# Tuning a minibinder against pseudoazurin

Pseudoazurin, here from Pseudomonadota, is a small copper protein that carries electrons in bacteria. The site of interest consists mostly of loops, rich in methionine, with a short stretch of helix alongside. All structures and binding effects described here come from computation, not experiment.

Target sequence: MKKILFCATLLAAMSAHAANYDIKMLNTGKDGSMVFEPAFVKAKVGDTVTFKASTTGHSVKSQAVPKGAESFVSGEDEELVVKLTHEGVYVYNCPPHRMMNMSGIIQVGKPTNLSEVKPVVAELENRSMQNKGRLTGYLNQVK

Starting binder, 72 residues: QRREEEALKALDKLLEKAGFDPFMREAMREELRKEFRKKGFSLKAVREFFEKLPEDYRPYLEEFEKAFRKLQ

This is the structural model for those sequences.
Amino acid sequence: MKKILFCATLLAAMSAHAANYDIKMLNTGKDGSMVFEPAFVKAKVGDTVTFKASTTGHSVKSQAVPKGAESFVSGEDEELVVKLTHEGVYVYNCPPHRMMNMSGIIQVGKPTNLSEVKPVVAELENRSMQNKGRLTGYLNQVK
Amino acid sequence: QRREEEALKALDKLLEKAGFDPFMREAMREELRKEFRKKGFSLKAVREFFEKLPEDYRPYLEEFEKAFRKLQ
């Protein structure tokens, strides 16, 4: 009687499947006018975000990134994929709609650069005429 | 007030010519309307409105001021 010992190496498919987060650029969303949705994303190093041109007239520009991370910017109505290469907080906005505080936050792991981010958020809030406090509210979700 | 509405229409026309999208034009009209309610229908309110905007909007102040003066 032949005993076949099958050692199934249960390679836990804790595969490093990088997650992707779609972020819509919207004229109107759950948070009101001129929003990124979701406006707060918590991710891990190696994940991606995809900025979707879901409505017209929008672009995205990083306003703060973790030390060593690359800044990013899109053209108007351009879909942009950003690989999250560094731990920390990313702050971004839509430059055409900055007075309406169209902006968002990505937290990647630990918030290593929070002290550098806070004054950037304060300046973006100061330059806004509508939806003041919105970006501060998103930053307050960073844990 | 009728003069206030004429000023807001003049702003809209200037911003449309400059290529601003309708949502941005509405937002700017809303904020100028707030300045008028706060500070009255005056050149001071117009100048303070533009001082709150990013500096790339400052070139439109001079042209709008000319239109606004005609309404006073």

At the start, the binder's Asp21 hydrogen-bonds to the target's His97, while its second helix lies across the target's Asn27, Met34, Met99, Met100 and Met129. Farther along, the binder's Phe49, Lys52 and Leu53 also meet Met129, and its Pro54 and Asp56 meet the target's Arg98.

Each variant makes one change to the current lead, the best design so far, and is compared with it.

## Leu61 to Ala

Leu61 to Ala is predicted to be binding-neutral. Neither side chain makes a lasting contact with the target from this spot in the binder's fourth helix. The starting design remains the lead.

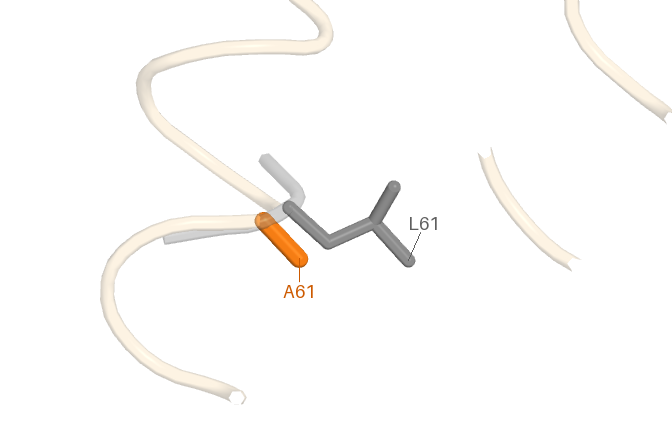
Leu61 to Ala, with no target residue near enough to draw; close-ups show the old side chain in gray, the new in orange and target residues in blue. Each close-up shows one of several predicted models, with close polar atoms joined by dashes; a bond that most other predictions lack is treated as absent in the text.

## Met28 to Glu

Predicted affinity for the Met28 to Glu variant goes down. Met28, in the second helix, rests against the target's Met99, and with glutamate the complex cannot be modelled reliably. A charge is probably costly against this greasy surface, and Met28 stays.

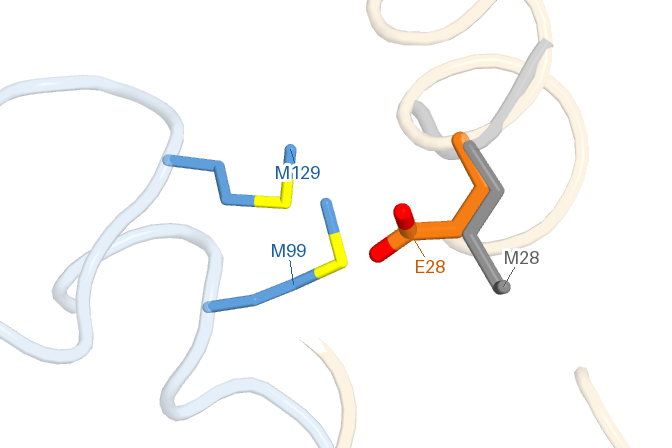
Met28 to Glu, overlaid on the lead's pose, with the target's Met99 and Met129.

## Leu53 to Trp

Under Leu53 to Trp, the interface is expected to become weaker. This loop leucine touches the target's Met129, whereas the tryptophan variant has no dependable placement on the target. The large ring may simply not fit.

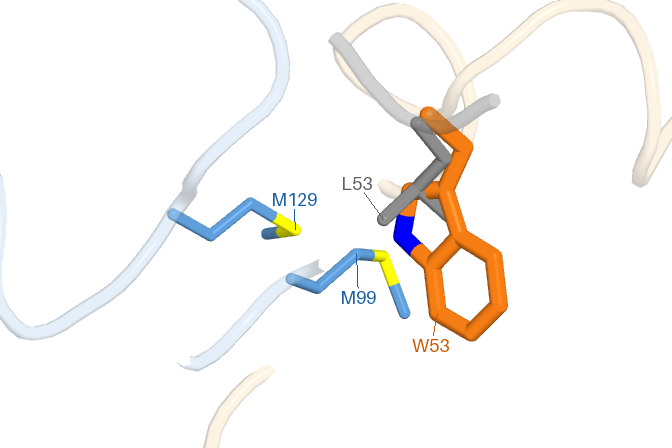
Leu53 to Trp, with the target's Met99 and Met129.

## Asp21 to Asn

Asp21 to Asn is a predicted loss for binding. The loop aspartate hydrogen-bonds to the target's His97, and with asparagine the binding pose becomes uncertain. The two are close in shape, which suggests that the charged carboxylate matters.

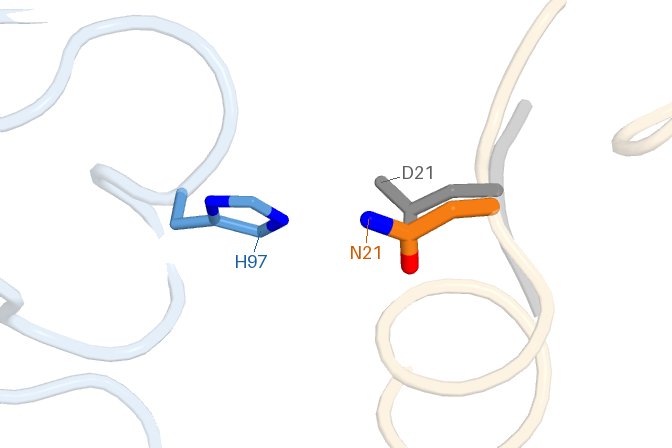
Asp21 to Asn, overlaid on the lead's pose, with the target's His97.

## Met24 to Val

Computed affinity for the Met24 to Val variant goes up. Methionine at this second-helix position leans on the target's Met99, while valine only grazes Pro96, His97, Met99 and Met100. The binder's Ala27 now reaches Met99, and its Glu51 backbone hydrogen-bonds to the target's Arg127. The shorter side chain may let the proteins settle closer together. Val24 is carried forward.

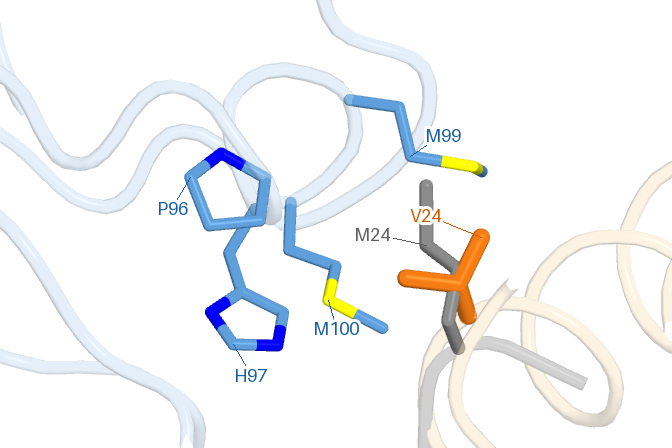
Met24 to Val, with the target's Pro96, His97, Met99 and Met100.

## Asp56 to Glu

With Asp56 changed to Glu, the modelled interface becomes stronger. Both acids form a salt bridge from the fourth helix to the target's Arg98, but glutamate also lies against the arginine. Its extra methylene probably allows that closer fit. Glu56 joins Val24 in the current lead.

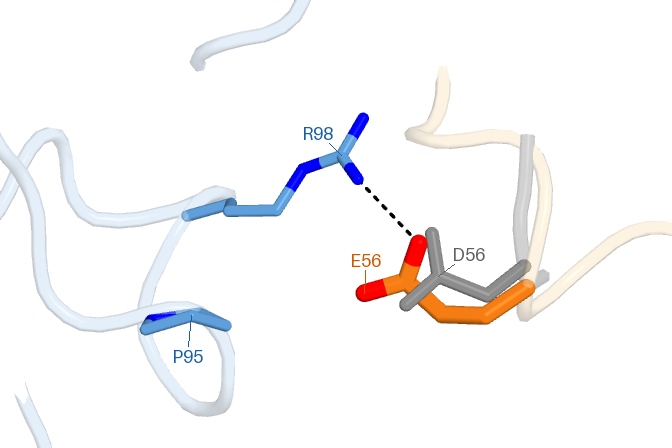
Asp56 to Glu, with the target's Pro95 and Arg98.

## Pro54 to Leu

Pro54 to Leu is a large predicted loss for binding. In the current lead, this loop proline touches the target's Arg98, Met99 and Arg127, and leucine keeps only the arginines. The binder's Glu51 loses its backbone bond to Arg127, and relief of a like-charge encounter between the binder's Arg58 and Arg127 does not compensate. Proline's rigid ring may hold the loop in shape.

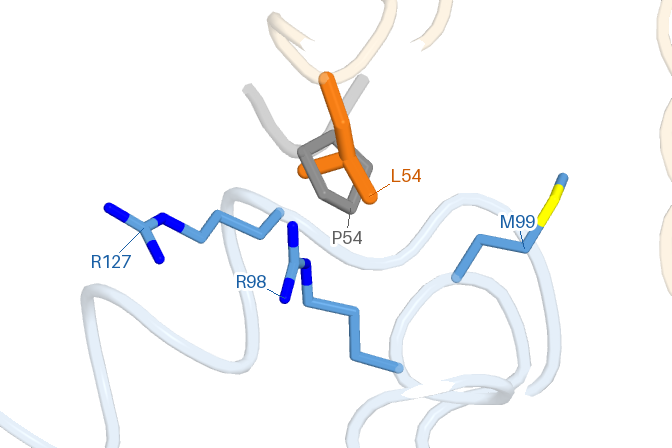
Pro54 to Leu, with the target's Arg98, Met99 and Arg127.

## Val24 to Met

Predicted affinity for the Val24 to Met variant falls sharply. Valine in this lead contacts the target's Met100, and the restored methionine goes back to Met99. The binder's Ala27 loses Met99, while its Glu51 and Pro54 both lose Arg127. This reversal supports the idea that a long side chain here props the proteins apart.

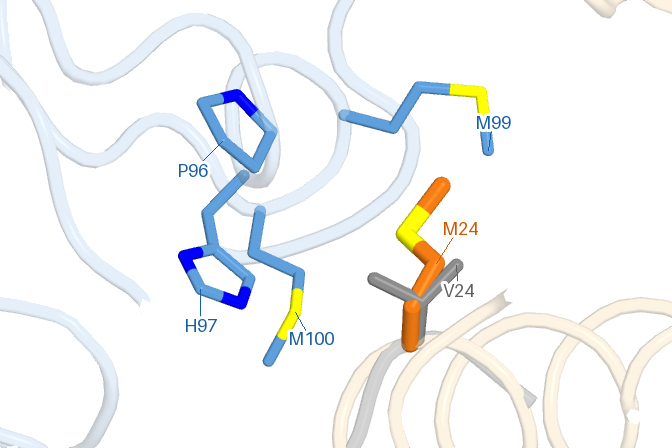
Val24 to Met, with the target's Pro96, His97, Met99 and Met100.

## Asp21 to Phe

Under Asp21 to Phe, the interface is expected to become much weaker. No trustworthy model of the complex emerges. Phenylalanine cannot reproduce the hydrogen bond to the target's His97, and its bulk may add to the cost.

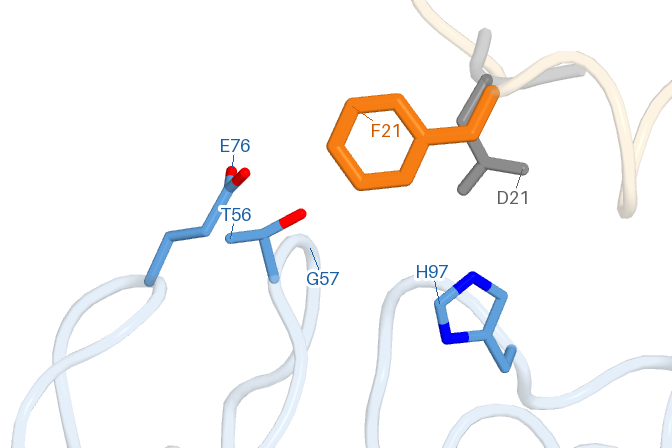
Asp21 to Phe, overlaid on the lead's pose, with the target's Thr56, Gly57, Glu76 and His97.

## Ala27 to Ser

Ala27 to Ser is a major loss for binding in the model. Serine keeps alanine's contacts from the second helix to the target's Met99 and Met100, and even adds a hydrogen bond to Gln130, so the contacts alone do not explain the result. Burying a hydroxyl among methionines may cost more than the new bond returns.

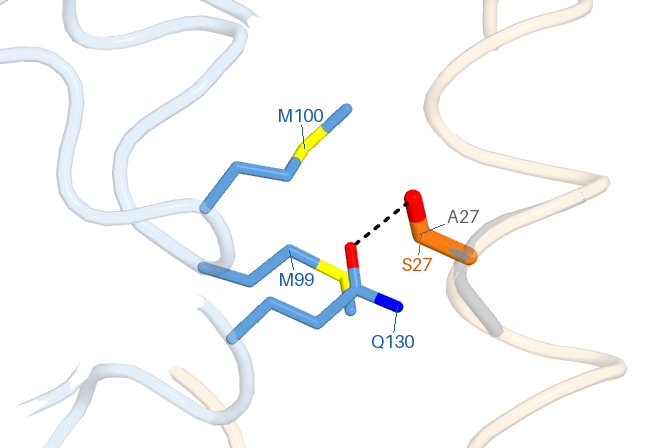
Ala27 to Ser, with the target's Met99, Met100 and Gln130.

## Leu53 to Ala

Predicted affinity for the Leu53 to Ala variant rises. Leucine in this lead touches the target's Met99 and Met129. Alanine gives up Met99 but keeps Met129 and gains a backbone hydrogen bond to Arg127, while the binder's Pro54 picks up Met129. Less bulk seems to let the loop draw in. The current lead now carries Val24, Ala53 and Glu56.

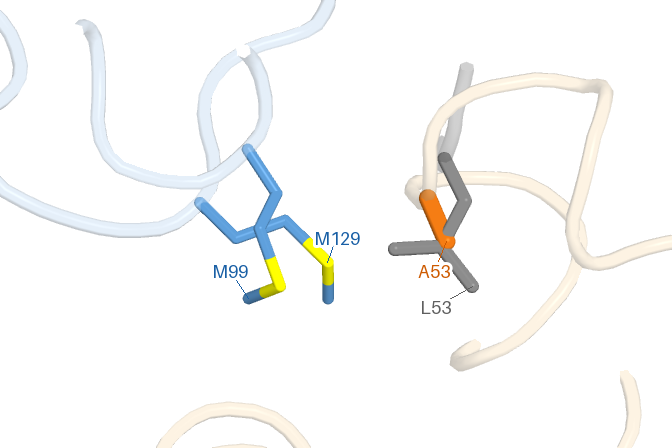
Leu53 to Ala, with the target's Met99 and Met129.

## Glu51 to Ser

With Glu51 changed to Ser, the computed interface weakens. The glutamate, in the third helix, only brushes the target's Arg127, and serine makes no lasting contact. The binder also loses Ala53's backbone bond to Arg127 and Glu55's salt bridge to Arg98. Glu51 may help position the neighboring loop, perhaps through attraction to the arginine.

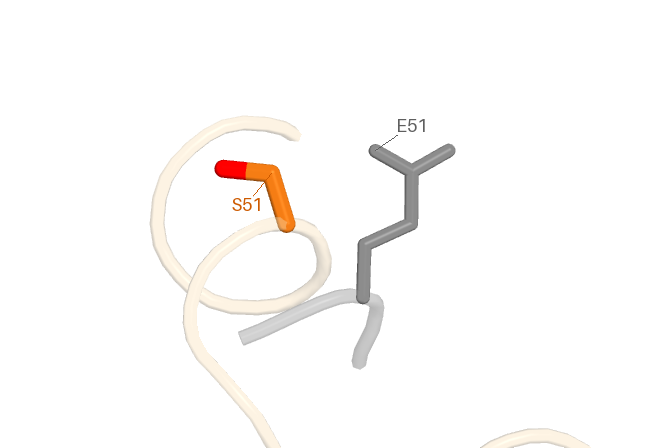
Glu51 to Ser, with no target residue near enough to draw.

## Asp21 to Lys

Asp21 to Lys is a large predicted loss for binding. It reverses the charge facing the target's His97, and the binder's placement becomes unreliable. With amide, aromatic and basic replacements all faring worse, the position appears to need its carboxylate.

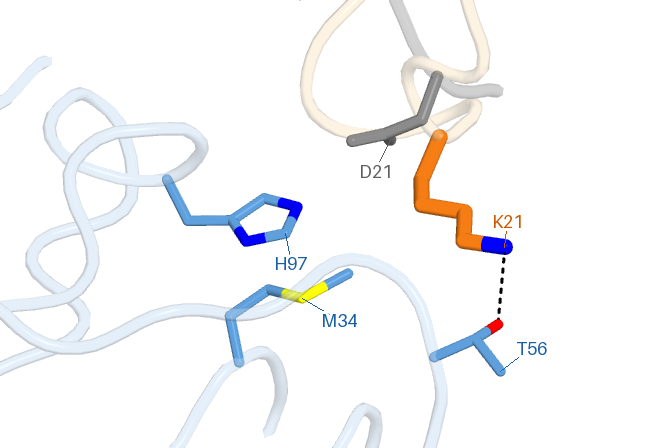
Asp21 to Lys, with the target's Met34, Thr56 and His97.

## Glu35 to Ala

Predicted affinity for the Glu35 to Ala variant stays about the same. Although this position belongs to the second helix, neither residue engages the target consistently. The current lead keeps Glu35.

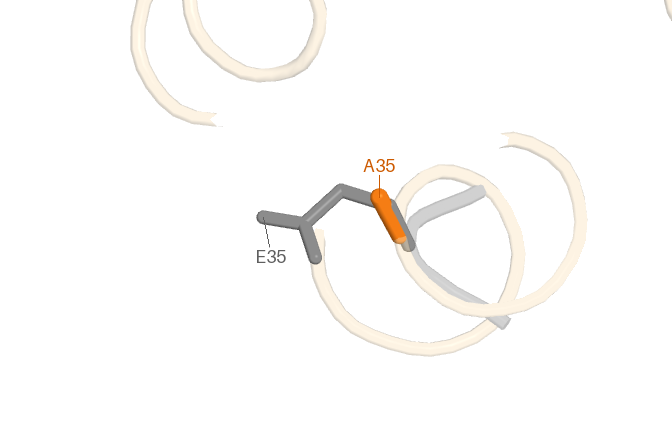
Glu35 to Ala, with no target residue near enough to draw.

## Pro54 to Glu

Under Pro54 to Glu, the interface is expected to become weaker. Glutamate still touches the target's Arg98 and forms a salt bridge with Arg127, but abandons proline's contacts with Met99 and Met129. The binder's Ala53 loses both Arg127 and Met129, and Glu55 loses its bridge to Arg98. As with leucine, removing proline probably unsettles the loop.

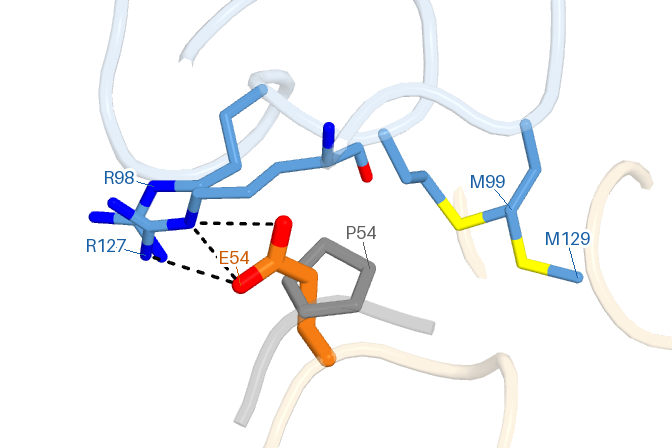
Pro54 to Glu, with the target's Arg98, Met99, Arg127 and Met129.

## Ala53 to Tyr

Ala53 to Tyr is a steep loss for binding in the model. Alanine sits against the target's Met129 with its backbone bonded to Arg127, whereas tyrosine yields no credible pose. Together with tryptophan and leucine, this suggests there is little room here.

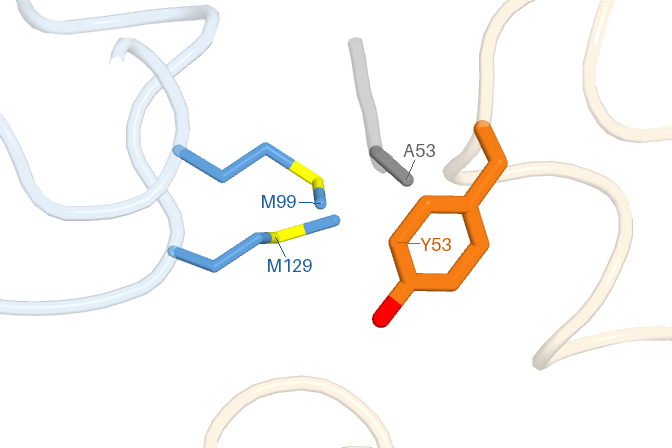
Ala53 to Tyr, with the target's Met99 and Met129.

## Glu56 to Trp

Computed affinity for the Glu56 to Trp variant drops sharply. Tryptophan lies against the target's Arg98 but cannot form a salt bridge. The binder's Pro54 and Glu55 lose Arg98 too, and Ala53 loses its bond to Arg127. Surface contact appears to be a poor substitute for charge pairing here.

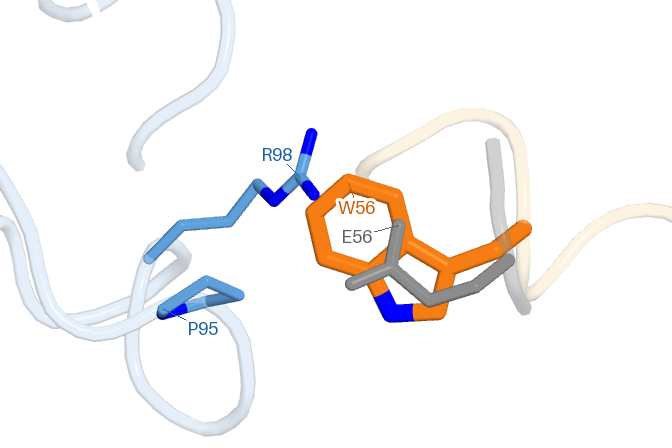
Glu56 to Trp, with the target's Pro95 and Arg98.

## Glu55 to Lys

With Glu55 changed to Lys, the predicted interface becomes weaker. This fourth-helix glutamate pairs with the target's Arg98, while lysine finds no steady partner, and the bond from the binder's Ala53 to Arg127 disappears. The nearby target arginines likely repel a positive charge.

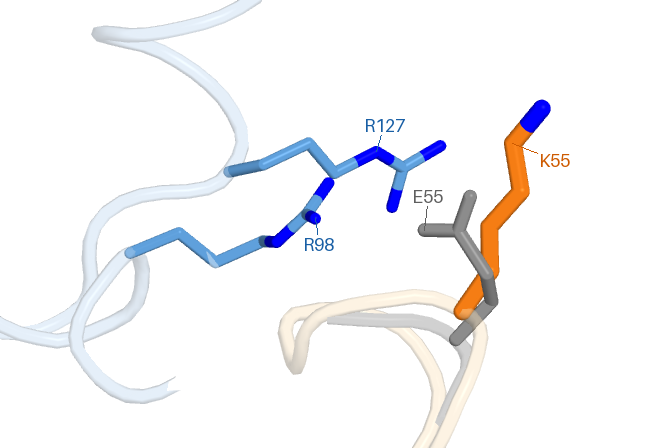
Glu55 to Lys, with the target's Arg98 and Arg127.

## Val24 to Phe

Val24 to Phe is a large predicted loss for binding. Phenylalanine presses against the target's Met99 and Met100, which valine only skims in this lead. Yet the binder's Ala27 loses Met99, Ala53 loses its bond to Arg127, and Pro54 loses Arg98. Like methionine, the ring seems to make its own contacts at the expense of others.

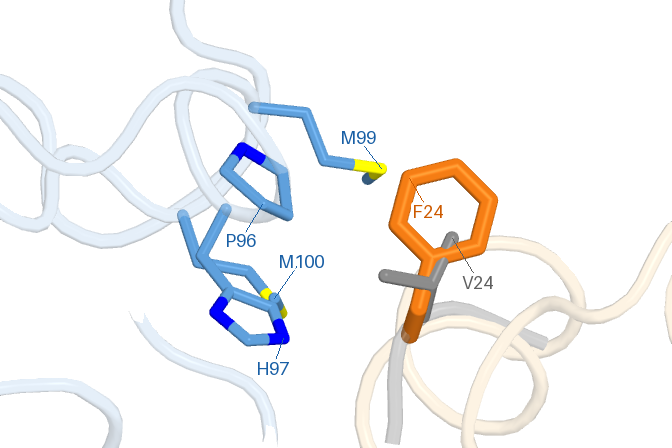
Val24 to Phe, with the target's Pro96, His97, Met99 and Met100.

## The resulting design

The best design combines Met24 to Val, Leu53 to Ala and Asp56 to Glu. It is predicted to bind far better than the start, with a confidently modelled interface.

Final sequence: QRREEEALKALDKLLEKAGFDPFVREAMREELRKEFRKKGFSLKAVREFFEKAPEEYRPYLEEFEKAFRKLQ

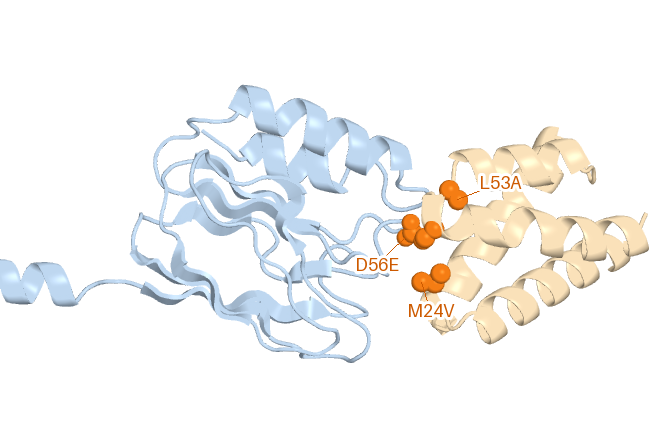
The final complex, with the target in pale blue, the binder in pale orange and the changed side chains as orange spheres.

## What pseudoazurin wants from a binder

The predictions favor a close, nonpolar fit over the target's Met99, Met100 and Met129, with acids nearby. On the binder, that means Ala27 and Met28 against the methionines, compact residues at 24 and 53, and proline at 54. Aspartate at 21 pairs with the target's His97, glutamates at 55 and 56 pair with Arg98, and the backbone at 53 bonds to Arg127, possibly helped by Glu51.

The binder's Phe23 also meets the target's Asn27 and Met34, Phe49 and Glu31 meet Met129, and Glu30 and Glu31 hydrogen-bond to Gln130, though these positions are not varied. Alanine at 35 or 61 makes little computed difference.

The predictions argue against bulk at 24 and 53, polar groups at 27 and 28, replacing Pro54, and giving up the acids at 21, 51, 55 or 56. Here, a new contact seems worthwhile only if the surrounding fit survives it.